A phenylalanine in a helix near the C-terminus sits amid the binding site on this target, a dinitrogenase iron-molybdenum cofactor biosynthesis domain-containing protein from an Elusimicrobiota bacterium. The binder is an antibody Fv. Nothing here is measured experimentally: structures and binding effects are all computational predictions.

Target sequence: MIIAATSMGETLDSAFCEKFGRAPYFIIYDTSSSSFKAVKNSAVLLDSGAGPEAVRQLSSFGVQILLAGHIGGNASSALEAAKIKAVTGFSSSKTVEQVLSDFGKNPE

Starting design: VH: EVHLVESGGALVKPGGSLKLSCAASGFRFSLSRLSWVRQTPDKRLEWVATISHDGSSKYYPDSVKGQFTISRDNAKNTLYLQMSSLKSEDTAMYYCSIKNLLGTTYWGQGTSVTVSS VL: DVLMTQTPLSLPVSLGDQASISCKSSQSLLDSNGISDFEWYLQKPGQSPKLLVYKVSNKQSGVPDRFSGSGSGTDFTLKISRVEAEDLGTYYCFQSYHNSSAFGGGTKLEIK

Predicted starting complex, target first:
Amino acid sequence: MIIAATSMGETLDSAFCEKFGRAPYFIIYDTSSSSFKAVKNSAVLLDSGAGPEAVRQLSSFGVQILLAGHIGGNASSALEAAKIKAVTGFSSSKTVEQVLSDFGKNPE
Amino acid sequence: EVHLVESGGALVKPGGSLKLSCAASGFRFSLSRLSWVRQTPDKRLEWVATISHDGSSKYYPDSVKGQFTISRDNAKNTLYLQMSSLKSEDTAMYYCSIKNLLGTTYWGQGTSVTVSS
Amino acid sequence: DVLMTQTPLSLPVSLGDQASISCKSSQSLLDSNGISDFEWYLQKPGQSPKLLVYKVSNKQSGVPDRFSGSGSGTDFTLKISRVEAEDLGTYYCFQSYHNSSAFGGGTKLEIK
Repeated sequence: MIIAATSMGETLDSAFCEKFGRAPYFIIYDTSSSSFKAVKNSAVLLDSGAGPEAVRQLSSFGVQILLAGHIGGNASSALEAAKIKAVTGFSSSKTVEQVLSDFGKNPE
Repeated sequence: EVHLVESGGALVKPGGSLKLSCAASGFRFSLSRLSWVRQTPDKRLEWVATISHDGSSKYYPDSVKGQFTISRDNAKNTLYLQMSSLKSEDTAMYYCSIKNLLGTTYWGQGTSVTVSS
Repeated sequence: DVLMTQTPLSLPVSLGDQASISCKSSQSLLDSNGISDFEWYLQKPGQSPKLLVYKVSNKQSGVPDRFSGSGSGTDFTLKISRVEAEDLGTYYCFQSYHNSSAFGGGTKLEIK
């Protein structure tokens, strides 16, 4: 299972980023190996359309689930088209690791 | 809190069949990779099966391939091990295990299987 | 299947000694991301095995600082800087790389 989290930095100890389209980094987490990669978000550089472009990047990494703070309407539509499930409401008061832990503990 | 409870262990005769269950709670079961591990009477630990989160991939060591079948029911949060053609060397304590999203492994208490005439 | 060769099979010690346990795999355990899904377990008499170290060197919560894991590729080591009575039991290495998993044969840490 490939899970993405929006991050202020390149490690699991980094603060979670509440912005989606212009988050500095994505942490791409592979649950089968319990390993991750940090990816710079190229959509940060865009004048507009950052949400849909961020979704395109996540789709290219095979992301199935996105952990995010808030998702705007255009990004939400793009995520649905890409078949990426968004779980929202996470806070920058937590690290990426804490967000992953909270997500894994919650029953379905 | 992660809870794993195995059941279905029994005394069976050689050539017999048995189905083990593992009831799970306290985590996102449908996103978790699950395994069966056994400990033989001489205290060796042996991995016997692994199943992917959606059940699409199943893995076995050569020693039990074709003899054991792992399965899961994500609606019931339950893991299964179907054992057939049981032999005396299959006598062991059988544990289910989970690796959480961060790589921490949890074990149940085990269920005892004895294969004896 | 990947073979895990664990040595020694028995390790007699006095309390306060340093202990070192080796585990060697028949294949490299490095994945394409440079990570090895390699673990150490301790089983005390009458108990189920408990995780000590995951991903080679990361200590599980509640594991004392005297334990350290190290290694790379095919060679892995667990060290105990000063053995205490609570450390006695059987240690197992475990890997789950390449859709195949395997335990080492175990090392019994016991009083000399």

Numbering is sequential along each chain. Binder residues are marked VH or VL, and unmarked residues belong to the target. The phenylalanine is Phe103, initially touched by VH Arg28 and VH Leu31 of CDR-H1 and VH Leu101 of CDR-H3. Each trial is compared with the parent sequence, the best design so far.

Could VH L31V/L101I give the binder a tighter predicted hold on the target? Yes, a tighter hold is predicted, and this becomes the parent sequence. VH Val31 stays against Phe103 and trades Ile65 for Met1. VH Ile101 keeps the leucine's contacts, including a backbone hydrogen bond to Tyr29, and adds Ile3 and Leu100. Beta-branched side chains may fit this hydrophobic surface better, though neither substitution is tested alone.

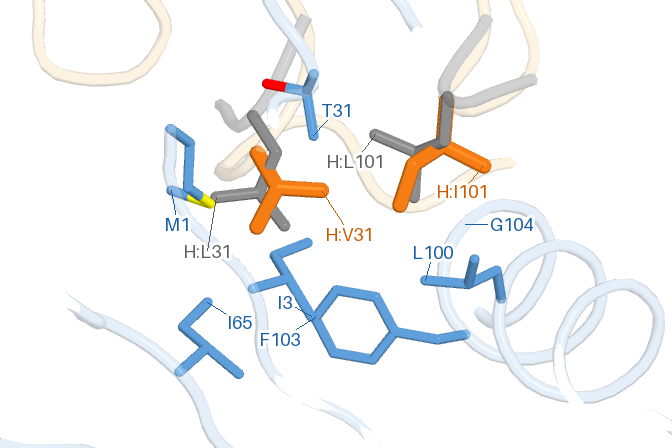
VH L31V/L101I near Met1, Ile3, Leu100 and Phe103, with old side chains gray, new ones orange and target residues blue. Throughout, dashed lines are the polar contacts of just the one model drawn; the discussion ignores those that don't recur across predictions.

Does VH R28Y/L102I improve modelled binding? No, it is predicted to be far worse. VH Arg28 hydrogen-bonds to the backbone of Phe103 and Asn106, while VH Leu102 in CDR-H3 lies against Glu97, Leu100 and Ser101. The variant cannot be placed reliably, so its contacts are unknown.

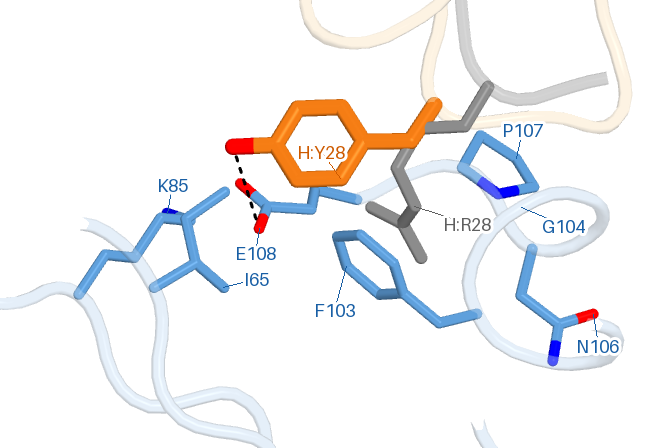
VH R28Y near Phe103, Gly104, Asn106 and Glu108.

Is the VH I101P/L102Q variant expected to bind less well than the parent sequence? Yes, much less well in the prediction. No dependable pose emerges. Proline restricts the backbone and lacks an amide hydrogen, and glutamine is polar, so either could disturb the hydrophobic CDR-H3 tip that rests on Leu100.

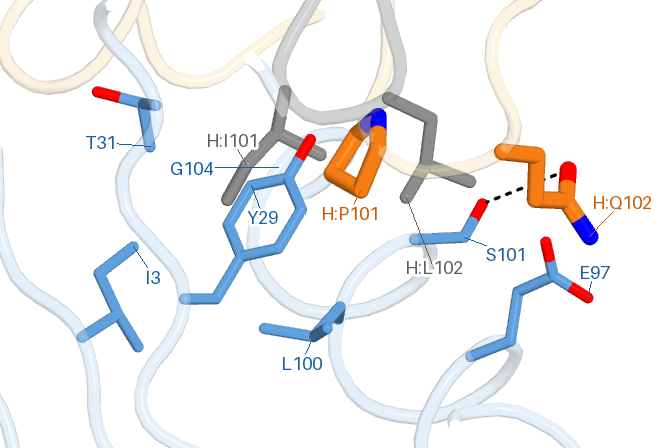
VH I101P/L102Q near Tyr29, Glu97, Leu100 and Ser101.

Which is predicted to bind more strongly, VH F27I/V31Y or the parent sequence? The parent sequence, by a wide margin. In CDR-H1, VH Phe27 only grazes the target, as does its replacement. VH Tyr31 keeps Met1 and Phe103 and adds Ile65, so the contacts do not explain the loss.

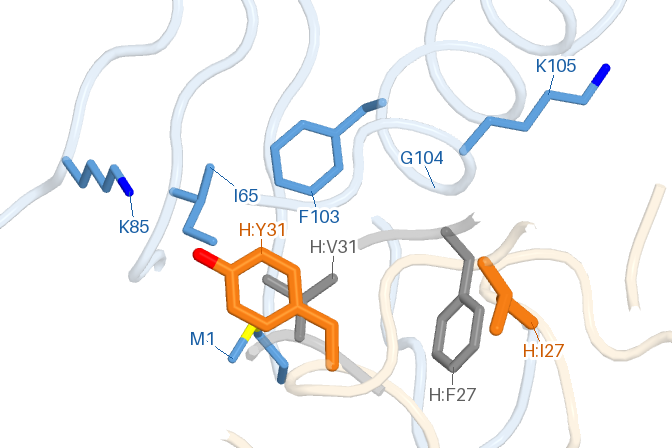
VH F27I/V31Y near Met1, Ile65, Phe103 and Gly104.

How does VH F27Y alter modelled recognition of the target? Recognition is essentially unchanged, and the parent sequence stays. The tyrosine settles against Gly104 and Lys105, which the phenylalanine only brushes, but VH Ile101 leaves Ile3 and Phe103. Gains and losses may cancel.

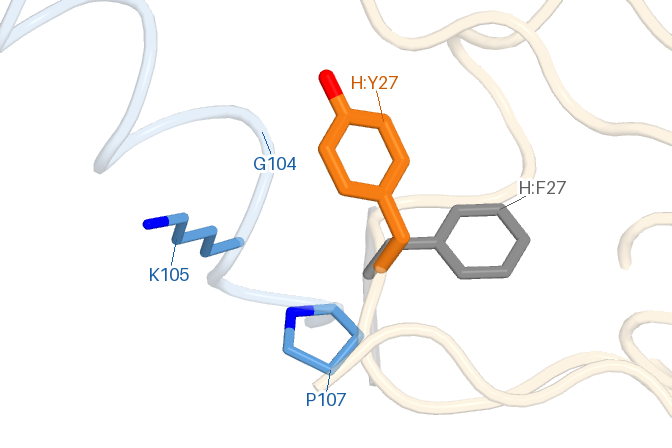
VH F27Y near Gly104, Lys105 and Pro107.

Could VH S32H/H53Y tighten the predicted hold? Yes, the modelled hold is tighter, and both substitutions carry forward. In CDR-H1, VH His32 reaches Gly104, where serine has no lasting contact. In CDR-H2, VH Tyr53 keeps Met1 and adds a hydrogen bond to Gln64. Both larger side chains plausibly bridge gaps, even though VH Ile101 shifts from Ile3 and Phe103 toward Tyr29.

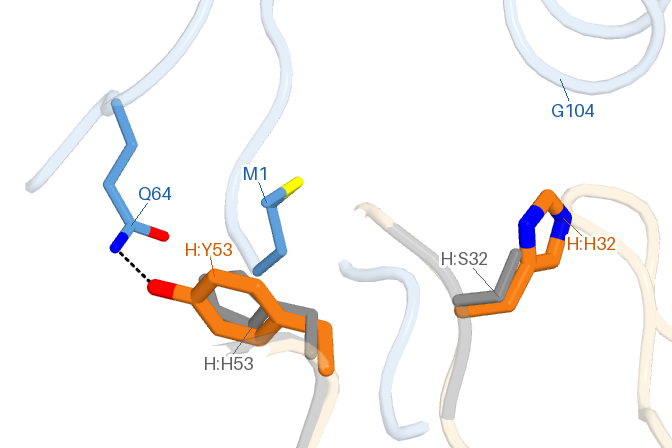
VH S32H/H53Y near Met1, Gln64 and Gly104.

Does VH F27W/R28S make the binder bind better in the model? No, predicted binding is far worse. VH Trp27 gains Lys105, but VH Ser28 touches only Pro107, giving up the arginine's hydrogen bonds to Phe103, Gly104 and Asn106. VH Ser30 also loses its bond to Glu108. Losing this polar network is a likely cause, although the tryptophan may contribute.

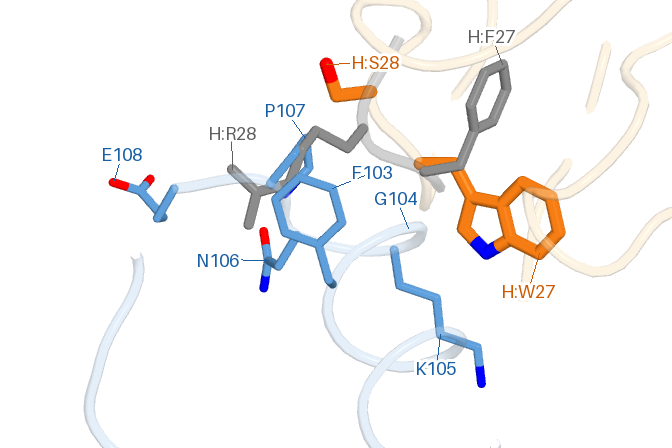
VH F27W/R28S near Phe103, Gly104, Lys105, Asn106 and Pro107.

Is the VL D31N variant predicted to bind less well than the parent sequence? No, it binds better in the model and becomes the parent sequence. The CDR-L1 aspartate merely skims Ser33 and Ser35, whereas asparagine hydrogen-bonds to the backbone of Ser33 and Ser34 and rests on Ser35. Its amide can donate to backbone carbonyls, which a carboxylate cannot, and this probably explains the gain. Nearby, VL Asn33 gains Ser35 and Phe36, and VL Asp37 bonds to Ser34 as VL Lys55 loses its bond there.

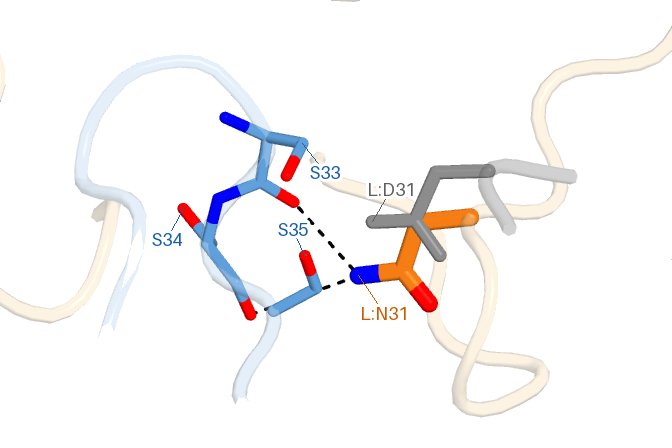
VL D31N near Ser33, Ser34 and Ser35, with the earlier binder overlaid on the new pose.

Set VH G26A/S30R against the parent sequence: which has the stronger predicted binding? The parent sequence appears far stronger. In CDR-H1, VH Gly26 hardly meets the target, while VH Ser30 hydrogen-bonds to Glu108. Arginine might seem a natural partner for glutamate, but the variant has no trustworthy pose. Its bulk or the lost flexibility of glycine could be responsible.

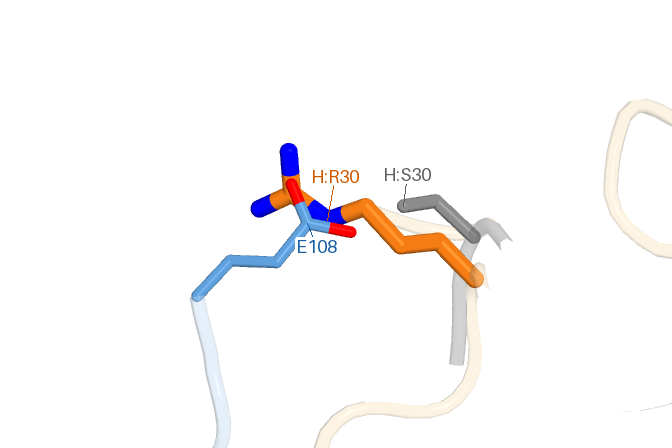
VH S30R near Glu108, with the variant overlaid on the earlier pose.

How does VL L29V/D37F change predicted recognition? Recognition improves in the model, and this is the new parent sequence. In CDR-L1, VL position 29 makes no stable contact before or after. VL Phe37 lies against Ser34, replacing the aspartate's hydrogen bond, while VH Arg33 loses Ser32 and VH Ile101 loses Thr31. A ring may cover this edge at a lower desolvation cost than a charge, but the valine could also help by shaping the loop.

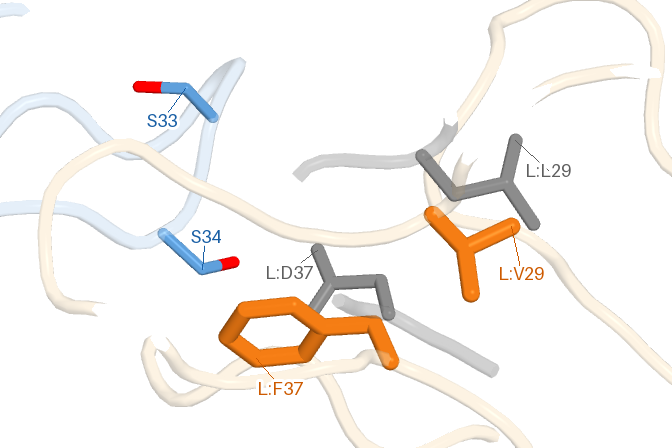
VL L29V/D37F near Ser33 and Ser34.

Could VH R28W together with VL F37P give a firmer modelled grip? No, a much looser one is predicted. Tryptophan removes the arginine's like-charge pairing with Lys85 and touches Ile65, Lys85, Phe103 and Pro107, but forfeits its hydrogen bonds. VL Pro37 leaves Ser34, and the bond from VH Ser30 to Glu108 disappears. The new packing apparently cannot offset these losses.

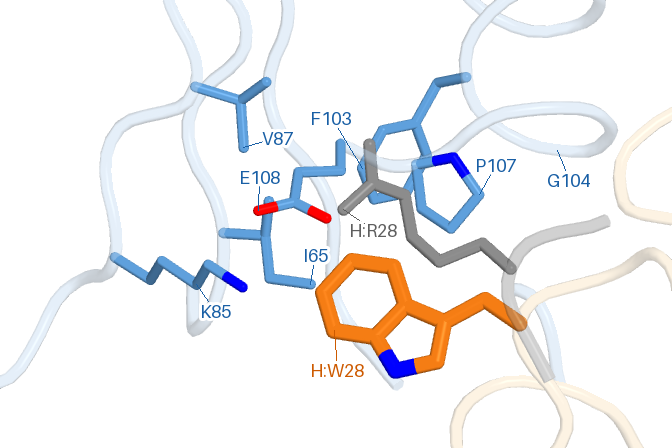
VH R28W near Ile65, Lys85, Phe103 and Pro107.

Does VH I101T/G103K raise predicted binding? No, computed binding drops sharply. VH Thr101 still touches Tyr29 but loses the backbone hydrogen bond and the contact with Leu100. VH Lys103 finds no steady partner where glycine grazes Ser34, and VL Asn31 loses Ser33 and Ser35. A more polar or less flexible CDR-H3 may seat both chains poorly.

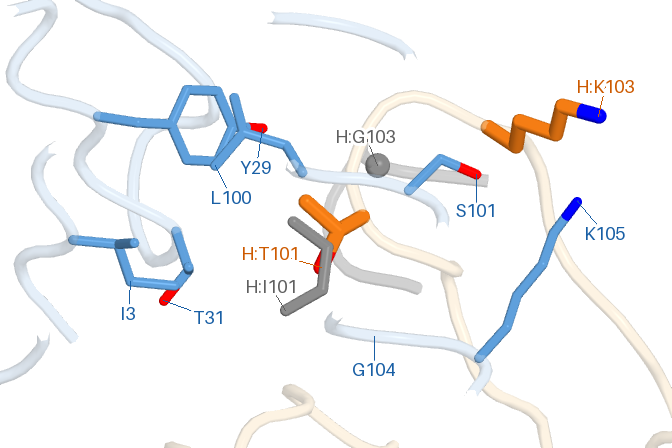
VH I101T/G103K near Tyr29, Thr31 and Leu100.

Should the VH R28F/S30G variant bind less well than the parent sequence, according to the model? Yes, far less well. VH Phe28 touches Phe103 and Pro107 and retains the backbone-to-backbone bond with Gly104, but cannot replace the arginine's side-chain hydrogen bonds. VH Gly30 loses Glu108 and only brushes Met1. Both substitutions remove polar anchors, which may account for the drop.

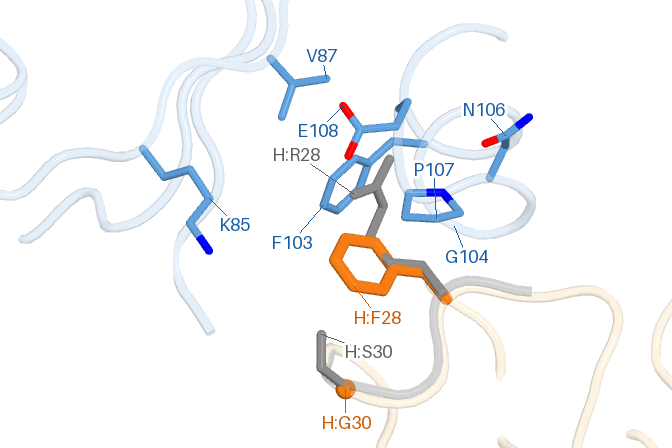
VH R28F/S30G near Phe103, Gly104, Asn106, Pro107 and Glu108.

Between VH K99S and the parent sequence, which is expected to bind more strongly? The prediction favors the parent sequence. VH Lys99 in CDR-H3 hydrogen-bonds to the backbone of Ser32, and serine seems too short to reach. Packing gained by VH Ile101 on Thr31 and VH Leu102 on Tyr29 does not compensate.

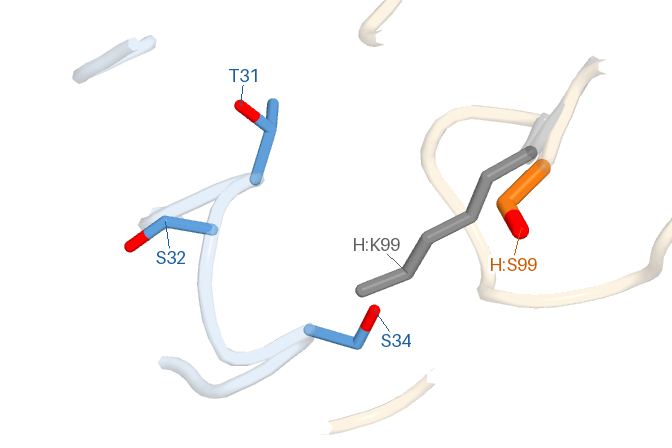
VH K99S near Thr31, Ser32 and Ser34.

What does VH F27L/L102T do to modelled recognition? It worsens in the prediction. VH Leu27 skims the same residues as the phenylalanine. VH Thr102 keeps Leu100 but trades Glu97 for Ser101. A smaller, more polar residue may cover the helix less well, though the lost ring could also matter.

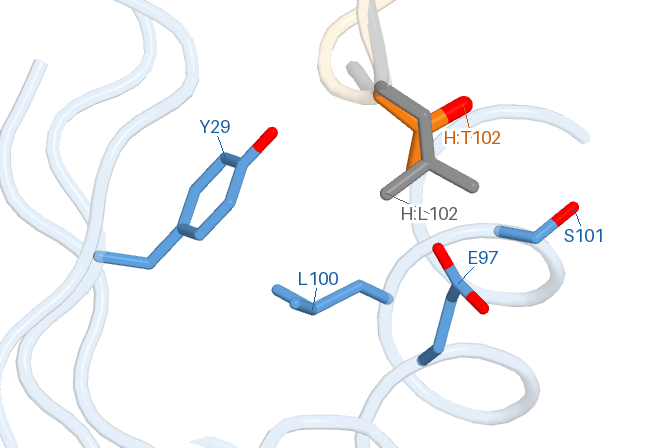
VH L102T near Tyr29, Glu97, Leu100 and Ser101.

Could VH H32Y/Y53I strengthen the computed hold? No, the predicted hold is much looser. VH Tyr32 adds a hydrogen bond to the Gly104 backbone, while VH Ile53 keeps Met1 but loses the bond to Gln64. VL Asn31 also loses Ser33 and Ser35, and VL Tyr97 leaves Ser33, suggesting a shift that outweighs the local gain.

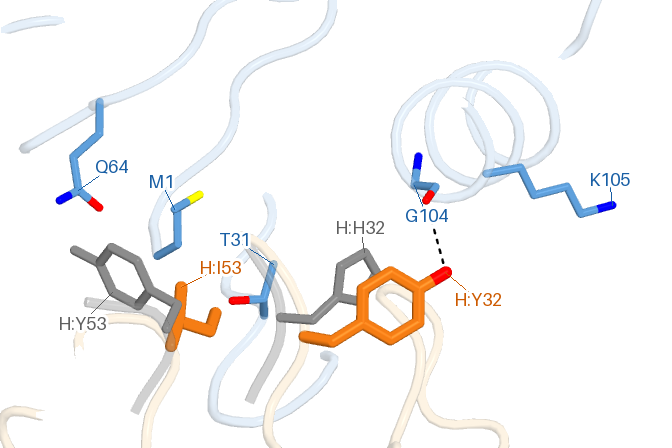
VH H32Y/Y53I near Met1, Gln64 and Gly104.

Does VH S30D/T104G make for better predicted binding? No, modelled binding is worse, and the parent sequence stays. VH Asp30 loses the bond to Glu108, plausibly through charge repulsion, and VL Asn31 loses its bond to Ser33. VH position 104 has no steady contact either way, though glycine could loosen CDR-H3.

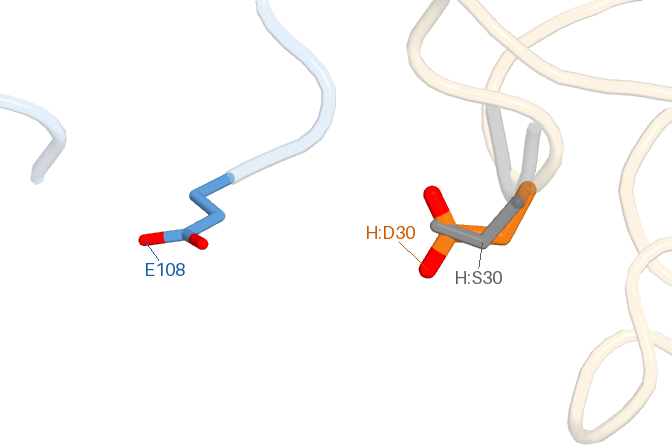
VH S30D near Glu108.

The best design overall carries VH L31V/S32H/H53Y/L101I and VL L29V/D31N/D37F. It is predicted to bind far better than the starting design, with a confidently modelled interface.

Final design: VH: EVHLVESGGALVKPGGSLKLSCAASGFRFSVHRLSWVRQTPDKRLEWVATISYDGSSKYYPDSVKGQFTISRDNAKNTLYLQMSSLKSEDTAMYYCSIKNILGTTYWGQGTSVTVSS VL: DVLMTQTPLSLPVSLGDQASISCKSSQSVLNSNGISFFEWYLQKPGQSPKLLVYKVSNKQSGVPDRFSGSGSGTDFTLKISRVEAEDLGTYYCFQSYHNSSAFGGGTKLEIK

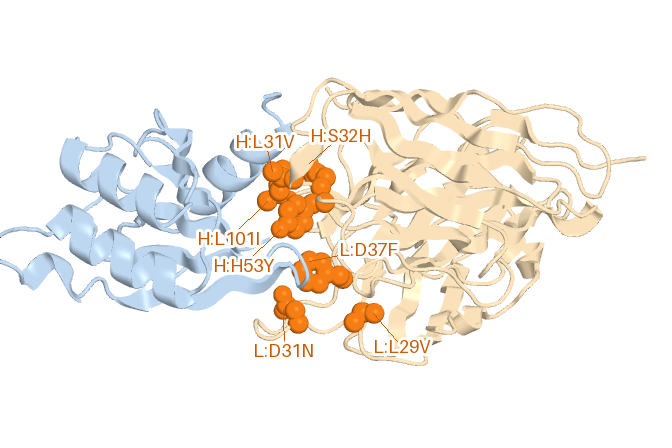
The final complex, with the target pale blue, the binder pale orange and side chains that differ from the start as orange spheres.

The predictions favor a binder that pairs hydrophobic packing with hydrogen bonds to the target's exposed backbone. At the C-terminal end, they favor VH Arg28 bonding to Phe103, Gly104 and Asn106, and the small hydroxyl side chain of VH Ser30 meeting Glu108. Compact VH Val31 covers Met1 and Phe103, VH His32 meets Gly104, and VH Tyr53 supplies both a ring for Met1 and a hydrogen bond to Gln64. Aliphatic VH Ile101 and VH Leu102 cover Tyr29, Glu97 and Leu100. The serine-rich stretch from Ser32 to Ser35 suits the long donor VH Lys99, the neutral amides VL Asn31 and VL Asn33, and the rings of VL Phe37 and VL Tyr97.

The predictions argue against replacing VH Arg28 or VH Ser30, putting proline or polar residues at VH 101 and 102, shortening VH Lys99, or leaving an acid at VL 31. Extra contacts alone are no guarantee of improvement. Only the preferences at VL 31 and VH 99, and the tolerance of tyrosine at VH 27, rest on single substitutions; the others are inferred from paired changes or modelled contacts.